# Shaping a minibinder for a Nif11 domain

Our target is a Nif11 domain-containing protein from Spirochaeta isovalerica: MKNFIDFIIDAAKDSKLSDEFSSHVNESSHQTISSWFKEKGYDVHENECKKIIDNKDSLSSKNLGLYPY

We start from this 86-residue minibinder: SSKYSEKFAAEIKKIIDENAPKEIAKELVKALKKYAGKLSKKELDALHNGIKIELLVKVDEEEDEEKKKQLNDAVKKVDKAFAALD

This is the structural model for those sequences.
Amino acid sequence: MKNFIDFIIDAAKDSKLSDEFSSHVNESSHQTISSWFKEKGYDVHENECKKIIDNKDSLSSKNLGLYPY
Amino acid sequence: SSKYSEKFAAEIKKIIDENAPKEIAKELVKALKKYAGKLSKKELDALHNGIKIELLVKVDEEEDEEKKKQLNDAVKKVDKAFAALD
């Protein structure tokens, strides 16, 4: 199963996936985001999702798909 | 370019999983130097953020304060290495 680094690479190539992720980071709990990752085929644990949320402003670059253009 | 980003991603996963906290930064910087010329700025920034999240997770999981410090130092060294790729 793919991890978060694999997801970052895939999301850079797939704007729909990137948009879904951005919505989840802004609107969903870390438990919900972890379940969404699993549904998409990524093994991203709840604690990783919590780190993503807690650090979104310092990592909220175009690289995570969190900035709309 | 996306082929090399996948190769670097696989190597990043292996380095973080298989090395002691005190060795992680050195191995990541070595791998970065190997791939940096083959990747776009966008790909490098994405991988940089991925490394950062994975290392910060390891800091939280680590119970030994010296190993926590080594992992936090690794984040700083990785940040410096990516910044040096101007």

The site is mostly helical. The target offers hydrophobic residues such as F4, I5, I8, I9 and L59, the charged E48 and K51, and a loop around L64. The binder faces it with helices 1 and 3.

Every structure and outcome here is computed, and none is measured. We compare each design with the best so far, which we call the reference.

## A46F and N49T

A46F and N49T on the binder: predicted binding goes up from the start. On helix 3, alanine 46 only grazes target I8, whereas phenylalanine reaches I8, A11, A12, S18, N63 and L64. Threonine 49 keeps asparagine's contacts with target L59 and L64. Burying more hydrophobic surface plausibly helps, though we cannot divide the credit. We carry both forward.

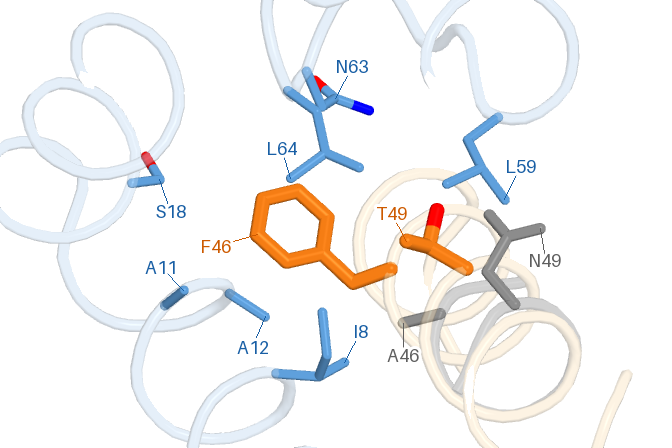
A46F and N49T, old side chains gray and new ones orange, with target residues including I8, A12, L59 and L64 in blue. Only one of the repeated predictions is pictured each time, with dashes for its possible hydrogen bonds; only those that persist from model to model count as bonds in the text.

## K52Y

Given K52Y, the design is expected to surpass the reference by a wide margin. The helix 3 lysine rests against target L59, while tyrosine covers S58, L59 and K62. The ring probably supplies a broader packing surface while removing a positive charge near target K62. This becomes our reference.

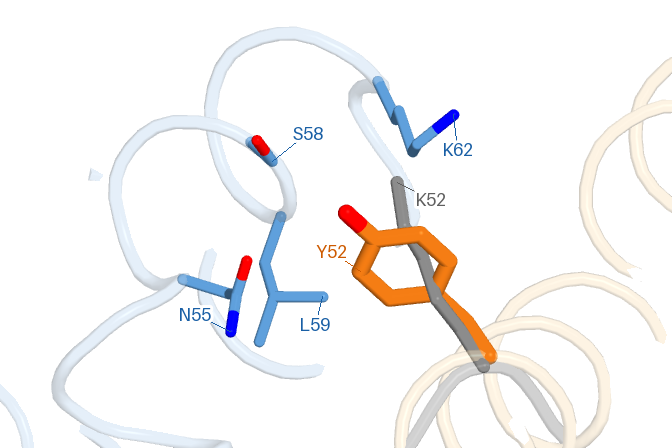
K52Y beside target N55, S58, L59 and K62.

## K13H and H48F

The K13H and H48F form is predicted to grip the target far less tightly. On helix 1, histidine 13 turns a contact with target N3 into a hydrogen bond and touches I5. On helix 3, however, phenylalanine 48 gives up histidine's contact with target L64, and binder K42 loses its hold on target A12. Those losses may outweigh the gains. We keep neither mutation.

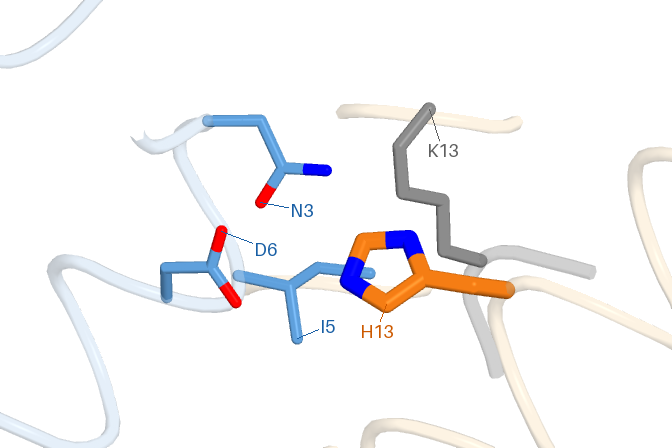
K13H beside target N3, I5 and D6.

## K33E and G50Y

Against the target, the K33E and G50Y design is predicted to outperform the reference. Position 33, on helix 2, makes no lasting contact either way. On helix 3, glycine 50 hardly reaches target F4, I5 and I8, and tyrosine settles against them. Filling that hydrophobic gap is the likelier explanation, although it is not tested alone. Both mutations join the reference.

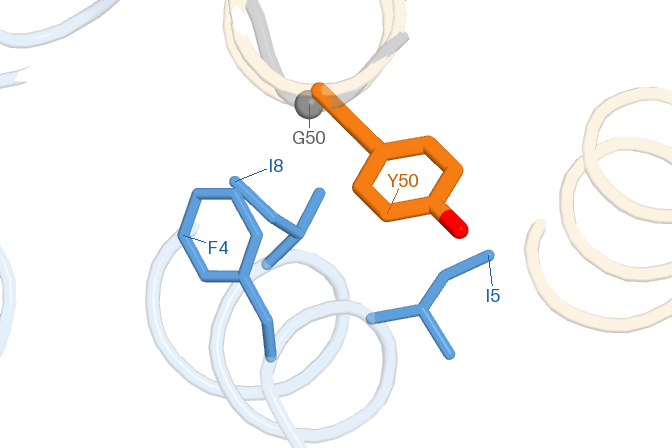
G50Y beside target F4, I5 and I8.

## L56D and V57S

Basically, L56D with V57S pushes predicted binding sharply downward. On helix 3, leucine 56 lies against target K51 and N55; aspartate offers them a salt bridge and a hydrogen bond, respectively. Serine 57 loses most of valine's packing against target N47, E48 and K51. The polar bonds apparently cannot repay the lost nonpolar contact, so the reference stands.

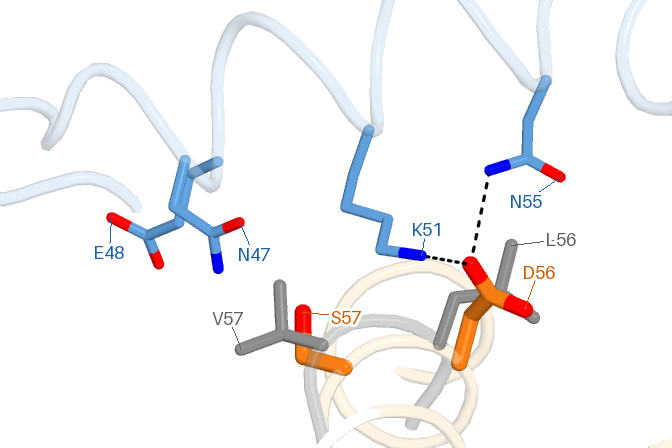
L56D and V57S beside target N47, E48, K51 and N55.

## E43T and E54P

E43T and E54P on the binder: predicted binding falls far below the reference. Position 43 moves from target A12 to I9, position 54 moves from target E48 to F4, and the whole binder shifts. Proline lacks the backbone hydrogen that a helix relies on, so it may distort helix 3. We drop both.

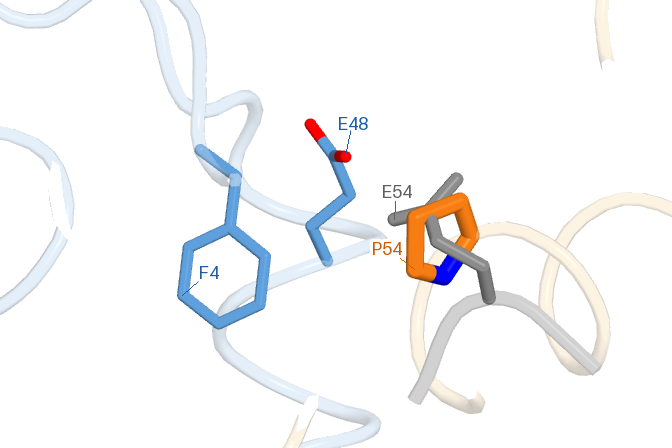
E54P beside target F4 and E48.

## D45G

Given D45G, the design is expected to roughly equal the reference. The helix 3 aspartate leans on target N63 and L64, while glycine only brushes that loop. Those side-chain contacts seem to contribute little. With nothing gained, we keep D45.

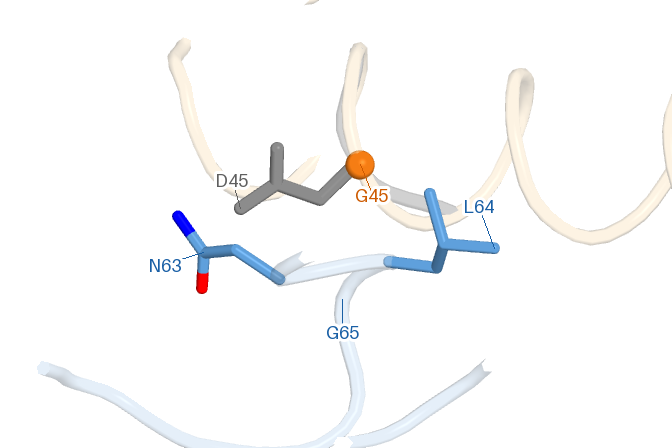
D45G beside target N63, L64 and G65.

## F46L and E61K

The F46L and E61K form is modelled to grip about as tightly as the reference. Leucine 46 retains target I8, A11 and A12 but lets go of S18, F21 and G65. Position 61, further along helix 3, skims target N47 with either charge. Perhaps covering the hydrophobic middle of the patch is enough at 46. The reference is unchanged.

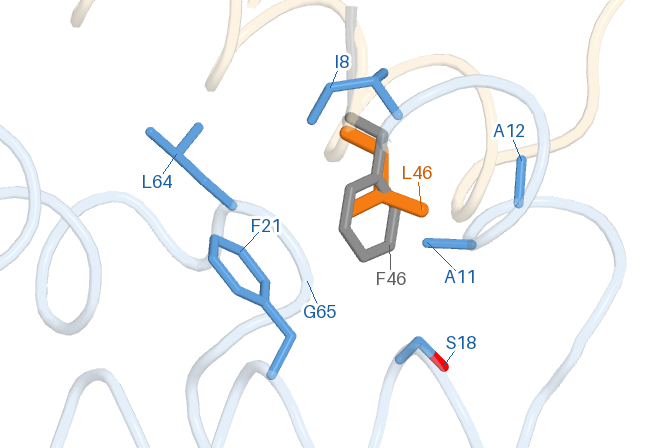
F46L with target residues including I8, A11, A12, S18 and F21.

## T49N and E54K

Against the target, the T49N and E54K design is predicted to perform worse than the reference. Asparagine 49, like threonine, touches target I8 and hydrogen-bonds to the backbone of L64. Lysine 54 replaces a like-charge pairing with a salt bridge to target E48. Binder Y52 does lose its hydrogen bond to target S58, but the contacts do not clearly explain the decline. Neither mutation stays.

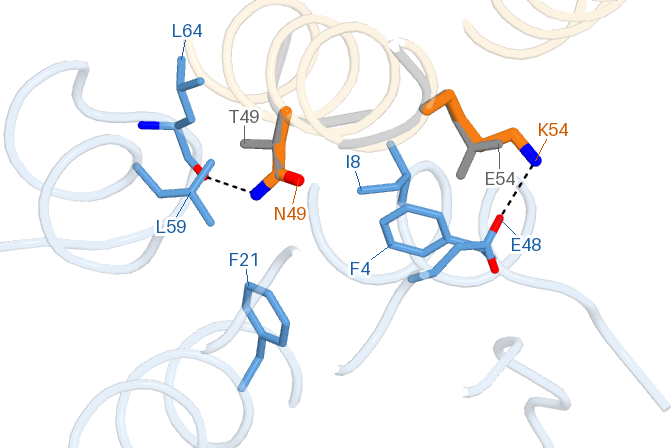
T49N and E54K with target residues including I8, E48 and L64.

## E54N and L56P

Basically, E54N with L56P drives computed binding steeply down. Asparagine 54 trades the like-charge pairing with target E48 for a hydrogen bond. Proline 56 keeps target K51 but loses N55, and binder D79 loses its packing against target K62. Again we can suspect a proline of disturbing helix 3, and we discard the pair.

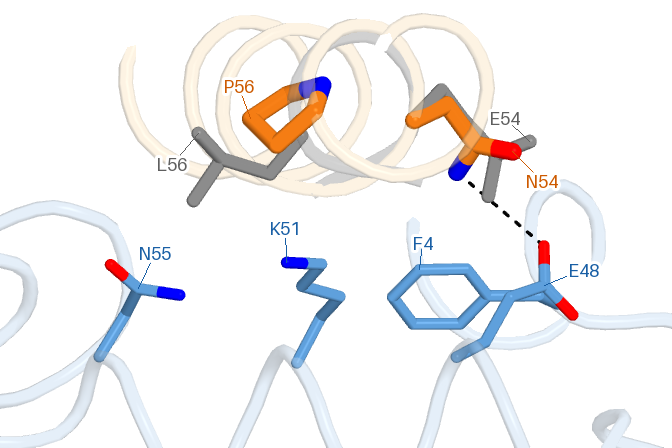
E54N and L56P beside target F4, E48, K51 and N55.

## A9Q and E61D

A9Q and E61D on the binder: predicted binding is far weaker than the reference. On helix 1, glutamine 9 meets target I5 and I9 just as alanine does, though binder E6 loses target I9. Aspartate 61 gives up a marginal contact with target N47. A larger polar residue may fit poorly at 9, but the contacts leave the size of the loss unexplained. We keep the reference.

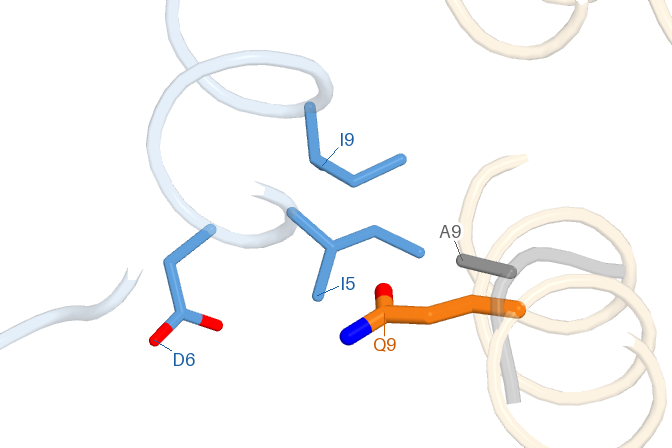
A9Q beside target I5, D6 and I9.

## L47R

Given L47R, we expect binding about equal to the reference. The helix 3 leucine touches target I8; arginine reaches both I8 and I9, while binder E6 loses target I9. Arginine's long hydrocarbon stem probably stands in for leucine. We stay with L47.

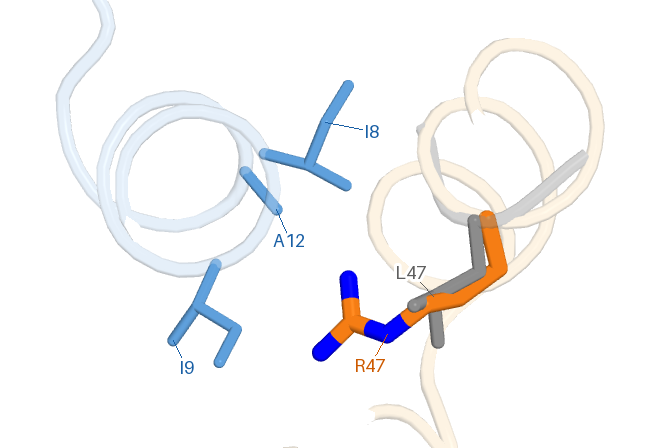
L47R beside target I8, I9 and A12.

## L47W and I53W

The L47W and I53W form is predicted to hold the target much more weakly. In the reference, leucine 47 touches target I8, and isoleucine 53 nestles among target F4, E48, K51, I52 and L59. The mutant cannot be placed reliably, so its contacts are unknown. Tryptophan may be too bulky, particularly at 53. Both are left behind.

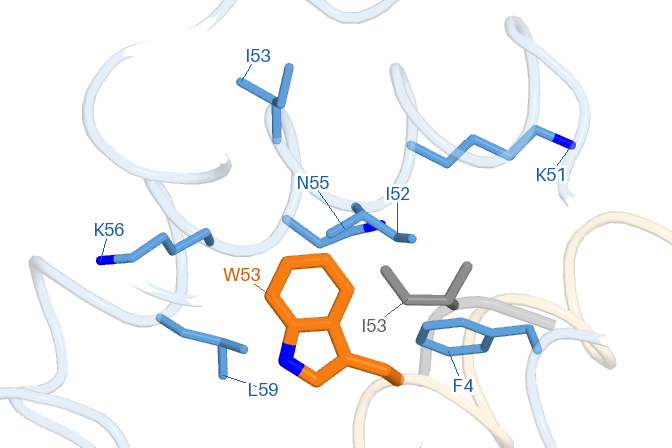
I53W on the binder, with target residues including F4, K51, I52 and L59.

## E61N

Against the target, E61N is predicted to perform on par with the reference. Glutamate and asparagine alike scarcely reach target N47, suggesting that charge matters little at this edge of the interface. We retain E61.

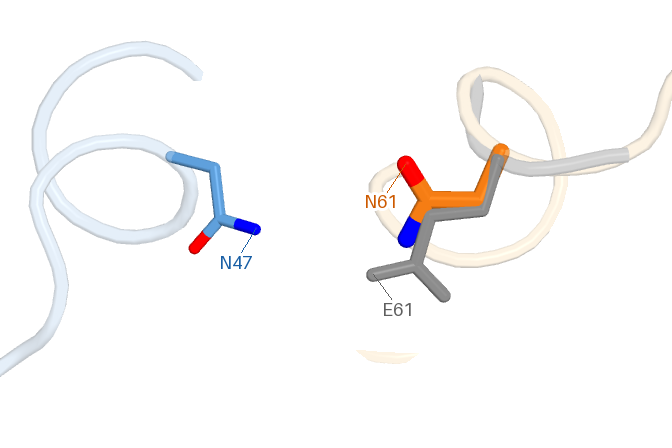
E61N beside target N47.

## E6D and Y52F

Basically, E6D with Y52F leaves predicted binding about where it is. On helix 1, the shorter aspartate mostly withdraws from target I9. Phenylalanine 52 preserves the packing against target N55, S58, L59 and K62, without the hydrogen bond to S58. The ring therefore seems more important than its hydroxyl. Neither mutation is adopted.

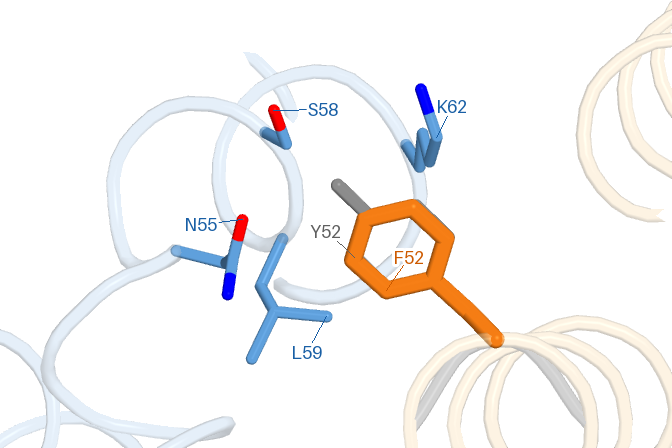
Y52F beside target N55, S58, L59 and K62.

## L47I and Y50H

L47I and Y50H on the binder: modelled binding is down from the reference. Isoleucine 47 largely loses leucine's contact with target I8. Histidine 50 still meets target F4, I5 and I8, but its smaller, more polar ring may suit them less than tyrosine does. Either mutation could be responsible, and we take neither.

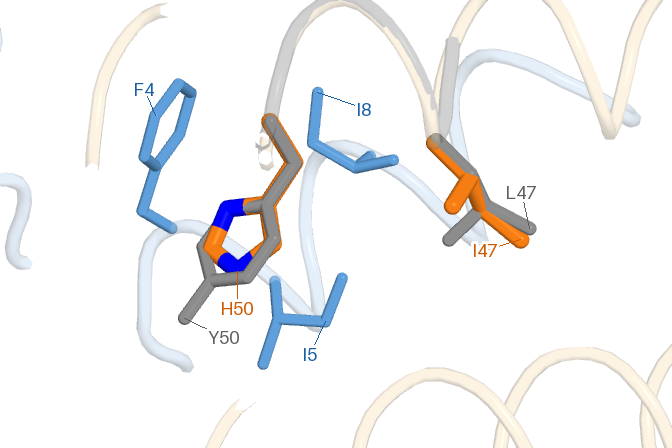
Y50H and L47I beside target F4, I5 and I8.

## S2H

Given S2H, the design is expected to roughly match the reference. At the start of helix 1, serine only grazes target K13, while histidine lies against it and adds a hydrogen bond. Such a peripheral bond may gain little over bonding to water. We keep S2.

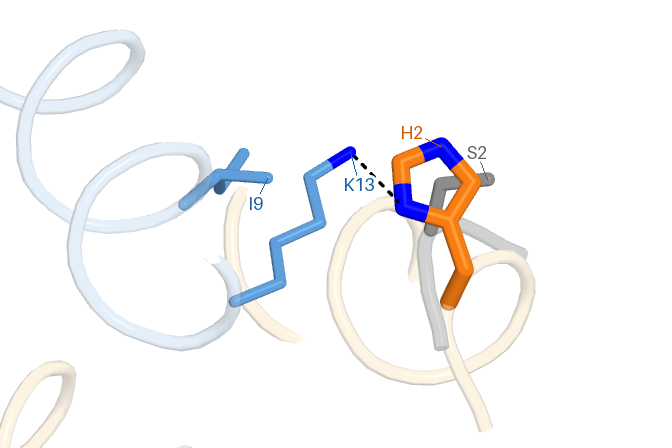
S2H beside target I9 and K13.

## What this target wants

Our best design carries K33E, A46F, N49T, G50Y and K52Y. It has a confidently modelled interface and is predicted to bind far better than the start.

Here is its sequence: SSKYSEKFAAEIKKIIDENAPKEIAKELVKALEKYAGKLSKKELDFLHTYIYIELLVKVDEEEDEEKKKQLNDAVKKVDKAFAALD

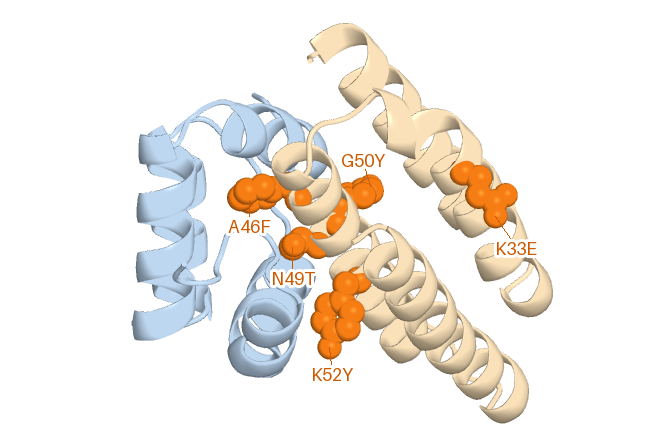
The whole final complex, with the target pale blue, the binder pale orange and the side chains that differ from the start as orange spheres.

The predictions favor an unbroken helix 3 that covers the target's hydrophobic surface. The clearest case is an aromatic ring at binder position 52, against target S58, L59 and K62. With less certainty, since the mutations come in pairs, they favor phenylalanine or leucine at 46 over target I8, A11 and A12, and tyrosine at 50 over target F4, I5 and I8.

Around that core, they support keeping the binder's T49, its aliphatic I53, L56 and V57, and its small A9. Binder D60 and D79 form modelled salt bridges with target K51 and K62, though neither is tested. Binder positions 2, 45 and 61 look more forgiving, and 47 accepts arginine.

What the predictions discourage is proline within helix 3, tryptophans at 47 and 53 together, short polar residues at 56 and 57 together, and the pairing of K13H with H48F. Across these designs, well-fitted packing is a better guide to predicted binding than an extra hydrogen bond or salt bridge.